# A nanobody against an amino acid-binding ACT protein

An arginine on a β-strand lends its long, charged side chain to this binding site, which also takes in nearby loops and a helix. The target is an amino acid-binding ACT protein from Planctomycetota, possibly a single domain of it.

Target sequence: MGFKLERVHIWSGEIADKVGGMASKLAALAQAGANLQYISTRRQADRPGTGILYVAPVTGPAQVRAARQAGLAETHETVVLRVEGDNEAGLGFRLTQQWATAGISLQSLTMAVLGNKFVGFAAFDTVTDANRAAQILADLGAS

Starting nanobody: QVQLVESGGGLVQPGRSLRLSCAASGYSISKDWMAWYRQAPGKQRELVASIDSTSITDYADSVKGRFTISRDNGKNTVYLQMNSLKPEDTAVYYCNVVVKGYWGQGTQVTVSS

In silico complex, binder last:
């Protein structure tokens, strides 16, 4: 019972919190051939009426150019791991407990189930925490 | 059988450079998320540098600007170029395949005058 783990490199930018605010940015990426696997938004508490759009992946020169022209930039402030494995009861608890025992704090965790598999996206504050988190799961899956 | 073999360690004076190599056999690492860790005596193992499947690199703050991780697709090998070495860099350096949990035996780096 192992996990598949991948670092997800995030691009982000401000959006207006209104109808169509993120759709134009997503359209630009789609036209450049992006197959986004992570899309998230968050309101900005100190800038009412706005939010931040987070997307990944952005690969290759055409998609990078489209992302920048759409007002997105690569960021390292949010480090995301994609975790995939067999779905079983209590999985979210066991993953978070392992990381908590190691002293690793999560910004967020989102998990979904498709068939007998799960896919999750865990966000960390630093690349060091994300690497430690990935190593902990890889060591568990190796046993 | 998967093996990771680190090489290139040694004794050097402060301010000098070393290049560590991590050659893999039994497993292709050309597109893998690879990391270098180090462990000094009496301390916990710590992340030094990583290179992911898209070849994006990351570094611990203590080595940023001095160390460079890179990959040679044709040789199934990952490198750590260590410049401007300090006594604080003294440690055993380990290569690691992050998503598989494979580790090398380590190579000693000693920085001393």
């Amino acid at each position: 019972m192992g996990f598949k783990l991948e670092r997800v490199h995030i691009w982000s930018g401000e959006i207006a919190d209104k109808v169509g605010g993120m759709a134009s940015k997503l359209a630009a990426l789609a036209q450049a051939g992006a197959n986004l696997q992570y899309i998230s938004t968050r309101r900005q508490a100190d800038r009412p009426g706005t939010g931040i759009l987070y997307v990944a992946p952005v690969t290759g020169p055409a998609q990078v150019r489209a992302a920048r022209q759409a007002g997105l930039a690569e960021t390292h402030e949010t480090v995301v791991l994609r975790v995939e494995g067999d779905n079983e009861a209590g999985l979210g608890f066991r993953l978070t407990q392992q990381w908590a025992t190691a002293g690793i704090s999560l910004q967020s965790l989102t998990m979904a189930v498709l068939g007998n598999k799960f896919v999750g996206f865990a966000a960390f504050d630093t690349v060091t925490d994300a690497n430690r988190a990935a190593q902990i799961l890889a060591d568990l899956g190796a046993s | 059988q998967v093996q990771l073999v680190e090489s290139g360690g040694g004794l050097v004076q402060p301010g000098r450079s070393l290049r560590l190599s991590c050659a893999a056999s039994g497993y292709s690492i050309s597109k893998d998320w690879m990391a270098w860790y180090r462990q000094a005596p009496g301390k916990q193992r710590e992340l030094v540098a990583s290179i992911d499947s898209t070849s994006i690199t990351d570094y611990a703050d203590s080595v940023k600007g001095r160390f460079t991780i890179s990959r040679d697709n044709g040789k199934n090998t990952v490198y750590l170029q260590m410049n401007s070495l300090k006594p604080e860099d003294t440690a055993v350096y380990y290569c690691n395949v992050v998503v598989k949990g494979y580790w090398g035996q380590g190579t000693q780096v000693t920085v001393s005058s």

All structures and binding outcomes here come from computation, and none has been measured. Residues are numbered sequentially along each chain, not by an antibody scheme. Each step mutates the running best, initially the starting nanobody, and is compared with it.

## CDR1 and CDR2 around the target's Arg7

Step 1 gives the binder glycine in place of Asp52 and isoleucine in place of Lys100. Asp52 lies against the target's Arg7 and His9, hydrogen-bonding to the latter, while Lys100 in CDR3 grazes the target's Ala138. The pair is predicted to destabilize the complex greatly. No reliable pose emerges, plausibly because glycine cannot replace the aspartate's polar contact.

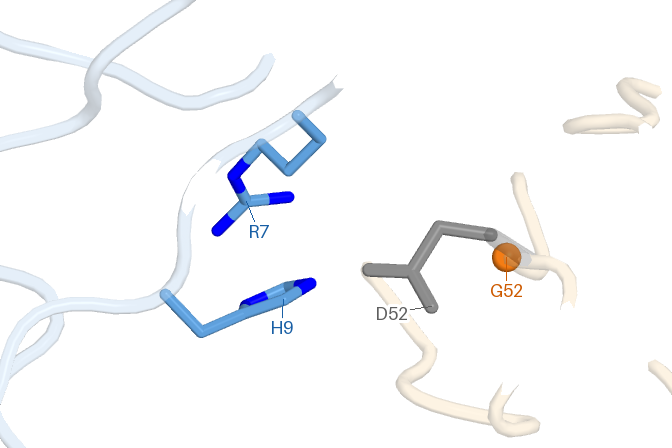
Glycine in place of Asp52 near Arg7 and His9, overlaid on the earlier pose, with the old side chain gray, the new residue orange and target residues blue. Throughout, dashed lines are the polar contacts of just the one model drawn; the text goes by what most predictions agree on, which may be fewer bonds.

Step 2 puts threonine in place of Asp52, the same His9 partner, again with isoleucine in place of Lys100. Binding is predicted to weaken sharply, and the pose is uncertain. A hydroxyl may substitute poorly for the carboxylate, although the shared isoleucine could explain both results.

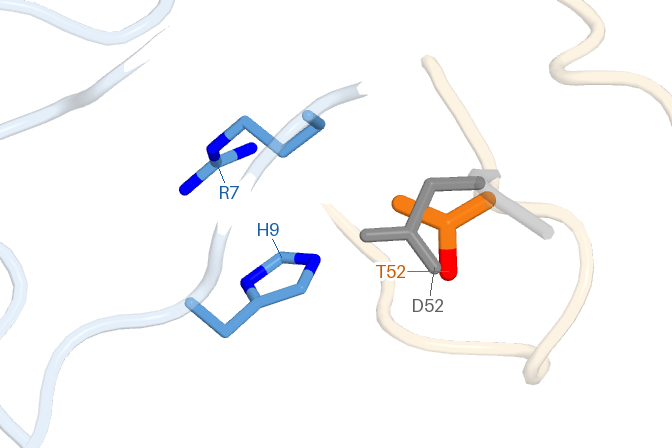
Threonine in place of Asp52 near Arg7 and His9, overlaid on the earlier pose.

Step 3 places methionine in place of Trp33 and arginine in place of Gly101. The binder's Trp33, in CDR1, rests on the target's Arg7, Leu81, Asn131 and Ala134, whereas Gly101 only brushes Ala138. This variant is predicted to bind far worse and has no dependable pose. Flexible methionine probably cannot span strands and helix as the broad indole does.

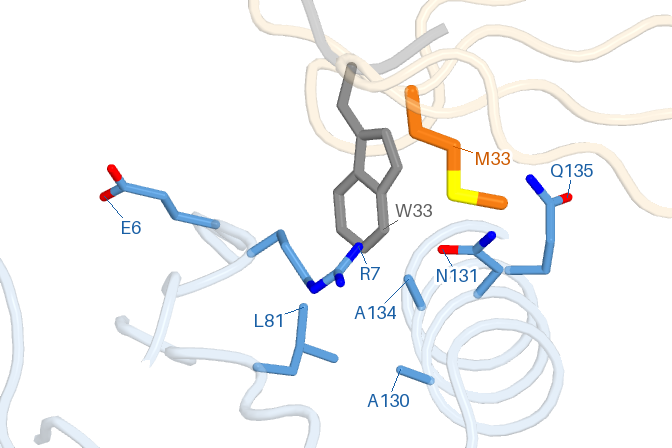
Methionine in place of Trp33, with target residues including Arg7, Leu81, Asn131 and Ala134.

Step 4 introduces phenylalanine in place of Ser50, which skims the target's Asn131, and leucine in place of Asp58, which forms a salt bridge with Arg7 and touches Val127. The change is predicted to destabilize the complex severely. The binder's position is unresolved, and either crowding at 50 or the lost charge pair could be responsible.

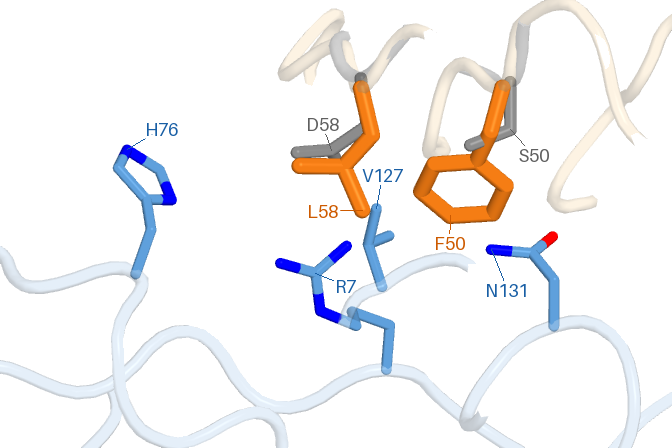
Phenylalanine in place of Ser50 and leucine in place of Asp58 near Arg7, Val127 and Asn131, overlaid on the earlier pose.

## The CDR2 and CDR3 edges

Step 5 brings arginine in place of Thr54, which just reaches the target's His9, and threonine in place of Val99, which lies against its Leu5. Together they are predicted to strengthen binding, and the variant becomes the running best. Arg54 settles against His9 and forms a salt bridge with the target's Glu74, while Thr99 keeps the Leu5 contact. The binder's framework Tyr37 also gains contact with Asn131 and Gln135, hydrogen-bonding to Asn131. The new charge pair is a plausible contributor, but neither mutation is tested alone.

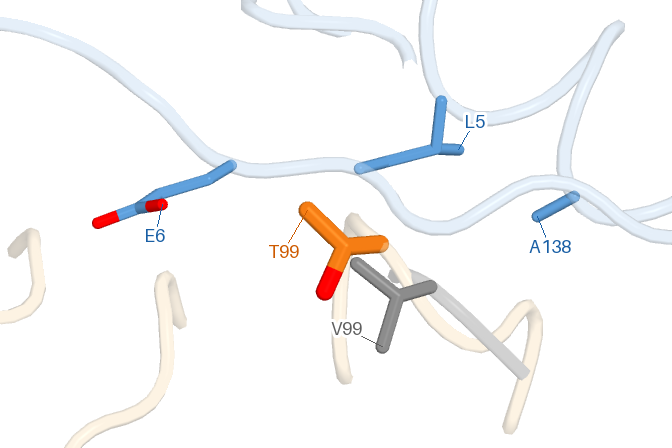
Threonine in place of Val99, with Leu5, Glu6 and Ala138.

Step 6 combines tyrosine in place of Ser50, now grazing the target's Val127, with glycine in place of Asp52, now salt-bridged to Arg7 and hydrogen-bonded to His9. The design is predicted to bind much worse. It lacks a credible pose, perhaps because it loses those polar links while adding a ring in a tight space.

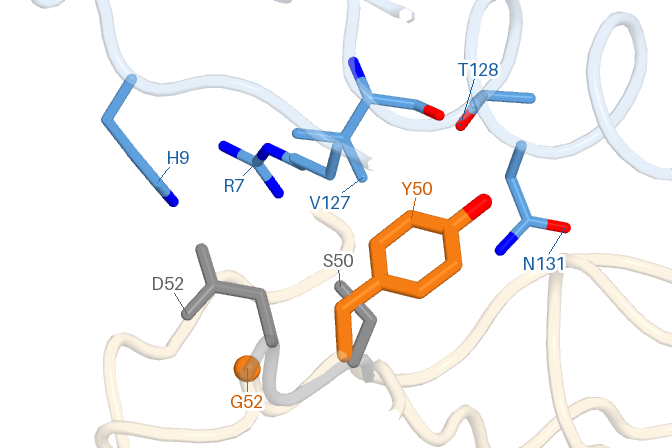
Tyrosine in place of Ser50 and glycine in place of Asp52 near Arg7, His9 and Val127, overlaid on the earlier pose.

Step 7 has arginine in place of Ser50, beside Val127, and serine in place of Thr99, which touches Leu5. Binding is predicted to weaken greatly, with no trustworthy pose. Arginine may be too bulky here and repelled by the target's Arg7, and serine offers Leu5 less nonpolar surface.

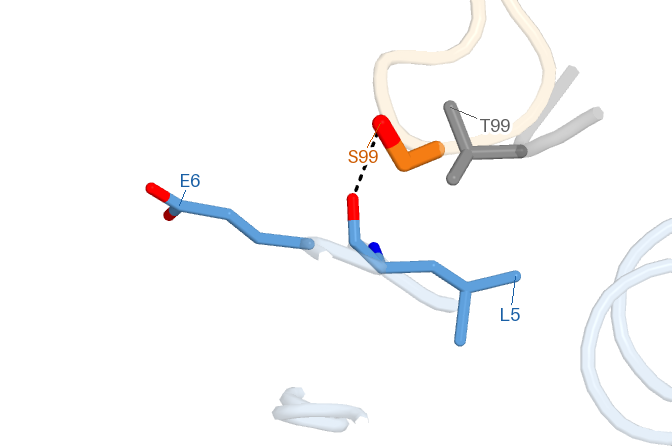
Serine in place of Thr99, with Leu5 and Glu6.

Step 8 installs aspartate in place of Ser55, which has no persistent target contact, and asparagine in place of Gly101, which lightly touches the target's Ala138 and Asp139. The pair is predicted to stabilize the complex greatly and is carried forward in the running best. Asn101 lies along Gln135 and Asp139 and hydrogen-bonds to Asp139, while Asp55 still finds no lasting partner. Arg54 gains the target's Pro57, though Tyr37 loses Asn131 and Trp33 loses Ala130. A neutral amide suits this polar helix face and is the likelier cause, but Asp55 could help indirectly.

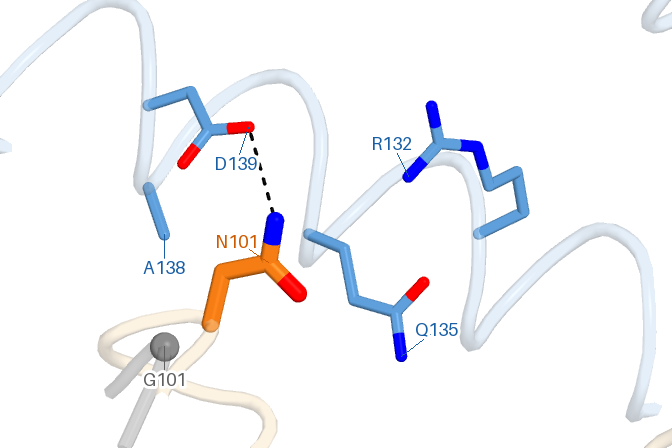
Asparagine in place of Gly101, with Arg132, Gln135, Ala138 and Asp139.

Step 9 uses leucine in place of Ile56, which rests on the target's His9, and isoleucine in place of Thr99, now only brushing Leu5 and Ala138. The variant is predicted to bind worse. Leu56 retains His9 and Ile99 meets Leu5, so the contacts do not explain the decline.

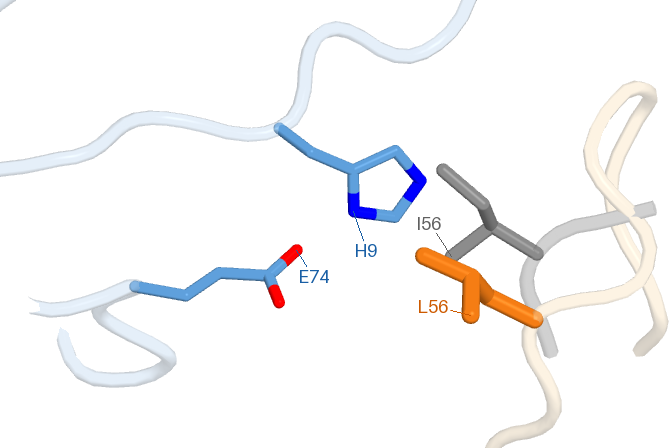
Leucine in place of Ile56, with His9 and Glu74.

## The strand and the helix face

Step 10 pairs serine in place of Trp33, which spans Arg7, Leu81, Asn131 and Ala134, with glutamate in place of Asp58, the partner of Arg7 and Val127. This is predicted to destabilize the complex severely, leaving the pose undefined. Glutamate keeps the charge, so loss of the indole seems the stronger explanation.

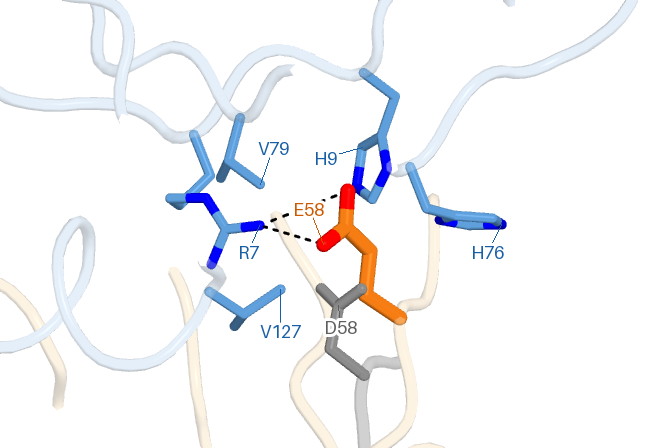
Glutamate in place of Asp58, with target residues including Arg7 and Val127.

Step 11 puts arginine in place of Asn96 and glycine in place of Asn101. These CDR3 asparagines hydrogen-bond to the target's Gln135 and Asp139, respectively. The mutations are predicted to weaken binding. Arg96 bonds to the Gln135 backbone and forms a salt bridge with Asp139, but Gly101 scarcely reaches the helix. Trp33 trades Leu81 and Ala134 for Ala130, and the binder's Leu47 loses Val127. Tyr37 regains its bond to Asn131 and Asp52 its salt bridge to Arg7, yet the polar gains apparently do not offset the lost packing and amide.

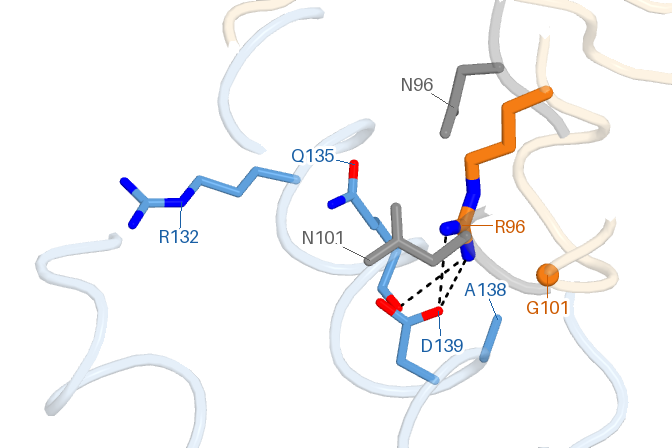
Glycine in place of Asn101 and arginine in place of Asn96, with Arg132, Gln135, Ala138 and Asp139.

Step 12 sets leucine in place of Asp52, which bonds to His9, and aspartate in place of Asn101, which bonds to Asp139. The design is predicted to bind far worse. Leu52 touches Arg7 but loses His9, and Arg54 leaves Pro57. Asp101 stays against Gln135 and Asp139, bringing like charges together. That repulsion and the missing hydrogen bonds probably all contribute.

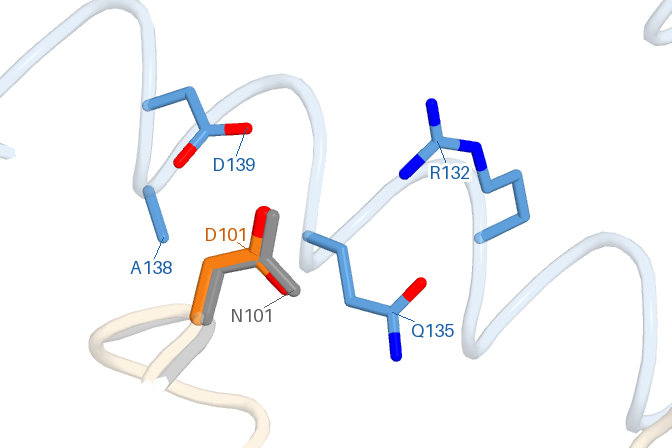
Aspartate in place of Asn101, with Arg132, Gln135, Ala138 and Asp139.

Step 13 takes glutamine in place of Asp58, salt-bridged to Arg7, and leucine in place of Asn101, which lies on Gln135 and Asp139. Binding is predicted to weaken drastically, and no convincing pose remains. Glutamine lacks the charge and leucine cannot donate a hydrogen bond, so both sides of the interface may suffer.

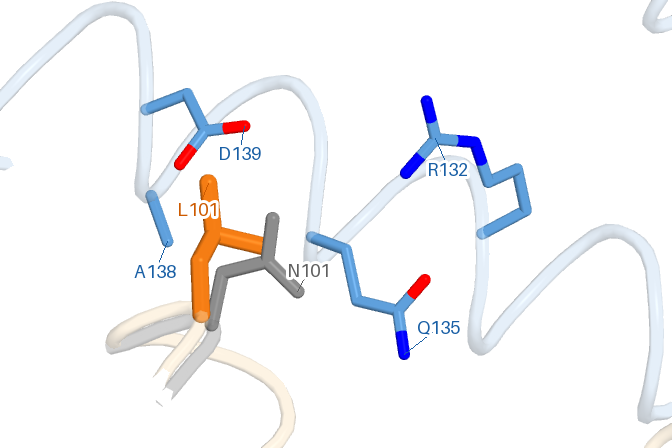
Leucine in place of Asn101 near Gln135 and Asp139, overlaid on the earlier pose.

Step 14 introduces tyrosine in place of Ala35 and glutamine in place of Ser53, residues that make only glancing contact with the target's Asn131 and Glu6, respectively. The pair is predicted to destabilize the complex greatly. The model cannot place the binder reliably, possibly because tyrosine needs more room than the helix leaves.

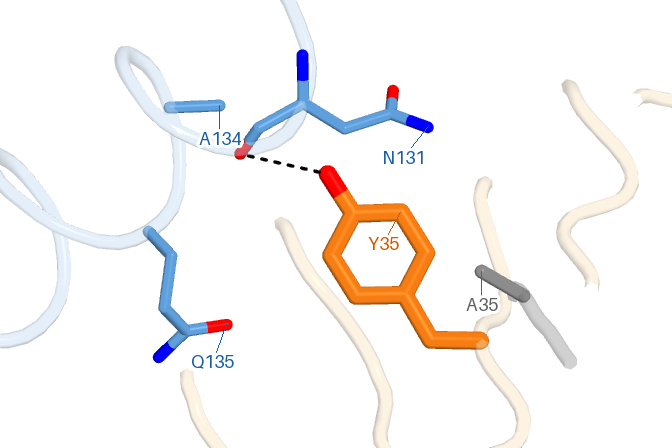
Tyrosine in place of Ala35, with Asn131, Ala134 and Gln135.

## CDR2 beside the target's Val127

Step 15 combines arginine in place of Ser50, which skims Val127 and Asn131, with glycine in place of Asp58, which engages Arg7 and Val127. The variant is predicted to bind much worse and has no settled pose. Every large residue tried at 50 accompanies such a loss, which suggests limited space, though each comes with another mutation.

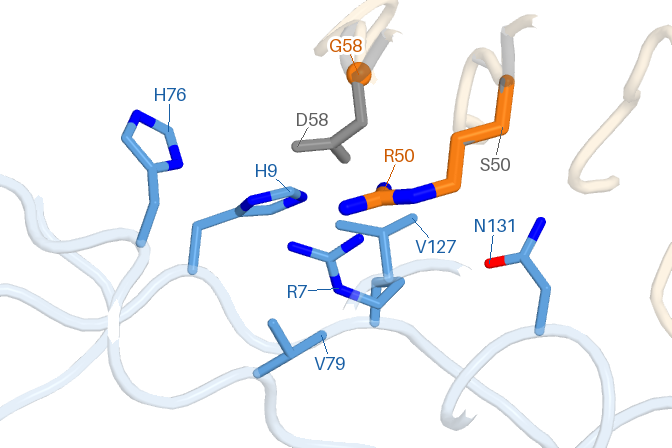
Glycine in place of Asp58 and arginine in place of Ser50 near Arg7, Val127 and Asn131, overlaid on the earlier pose.

Step 16 places histidine in place of Asp58, the Arg7 and Val127 contact, and valine in place of Thr99, which grazes Leu5 and Ala138. The design is predicted to bind about as well, and the running best is unchanged. His58 keeps Val127 without the salt bridge, and Val99 lies against Leu5. The bridge therefore appears dispensable in this combination, perhaps because valine's packing compensates.

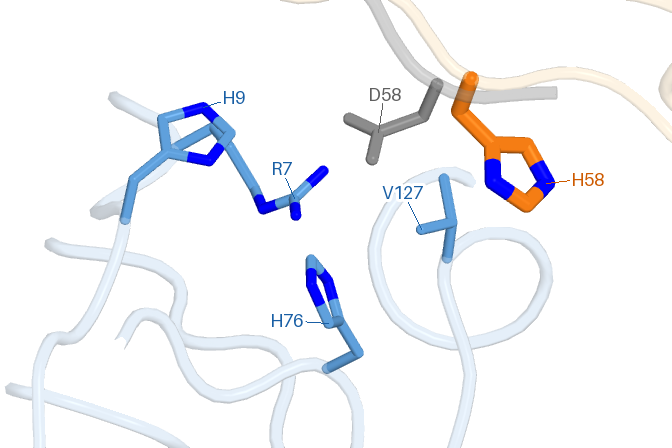
Histidine in place of Asp58, with Arg7, His9, His76 and Val127.

Step 17 brings valine in place of Ile56, which rests on His9, and leucine in place of Asp58, which meets Arg7 and Val127. The pair is predicted to weaken binding. Val56 keeps His9 and Leu58 keeps Val127, but the salt bridge is gone. Because histidine is tolerated at 58, the cost may lie in leucine's wholly nonpolar character or in valine's smaller size.

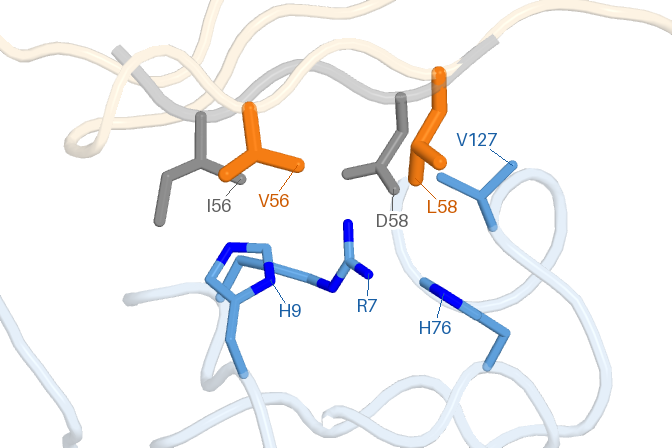
Leucine in place of Asp58 and valine in place of Ile56, with Arg7, His9, His76 and Val127.

## What the target wants from a binder

The overall best is the design from step 8, carrying Arg54, Asp55, Thr99 and Asn101. It is predicted to bind far better than the starting nanobody, with a well-defined modelled interface.

Final nanobody: QVQLVESGGGLVQPGRSLRLSCAASGYSISKDWMAWYRQAPGKQRELVASIDSRDITDYADSVKGRFTISRDNGKNTVYLQMNSLKPEDTAVYYCNVVTKNYWGQGTQVTVSS

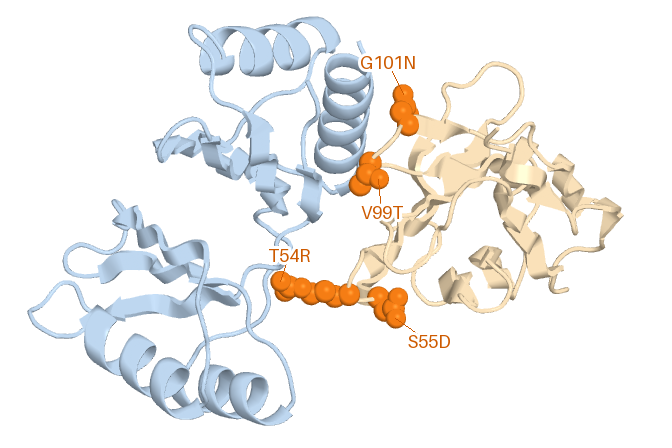
The whole final complex, with the target pale blue, the binder pale orange and the side chains that differ from the start as orange spheres.

Every step changes two residues, so preferences at single positions are inferences. At the center, the predictions favor the binder's broad aromatic Trp33 across the target's Arg7, Leu81, Asn131 and Ala134. In CDR2 they favor Asp52 bonding to His9, Ile56 resting on it, and a long cationic Arg54, which in the final model pairs with Glu6 and touches Pro57. Position 58 suits a polar residue that reaches Val127, either aspartate paired with Arg7 or, alongside Val99, histidine.

Along the target's helix, the predictions favor neutral hydrogen-bonding side chains, with Tyr37 and Asn96 meeting Gln135 and Asn101 meeting Asp139, while Leu47 covers Val127 and Asn131. Threonine or valine suits position 99 near Leu5. They disfavor bulky residues at 35 and 50, shrinking Trp33, removing the carboxylate at 52, and putting an acidic or nonpolar side chain at 101 against the target's Asp139.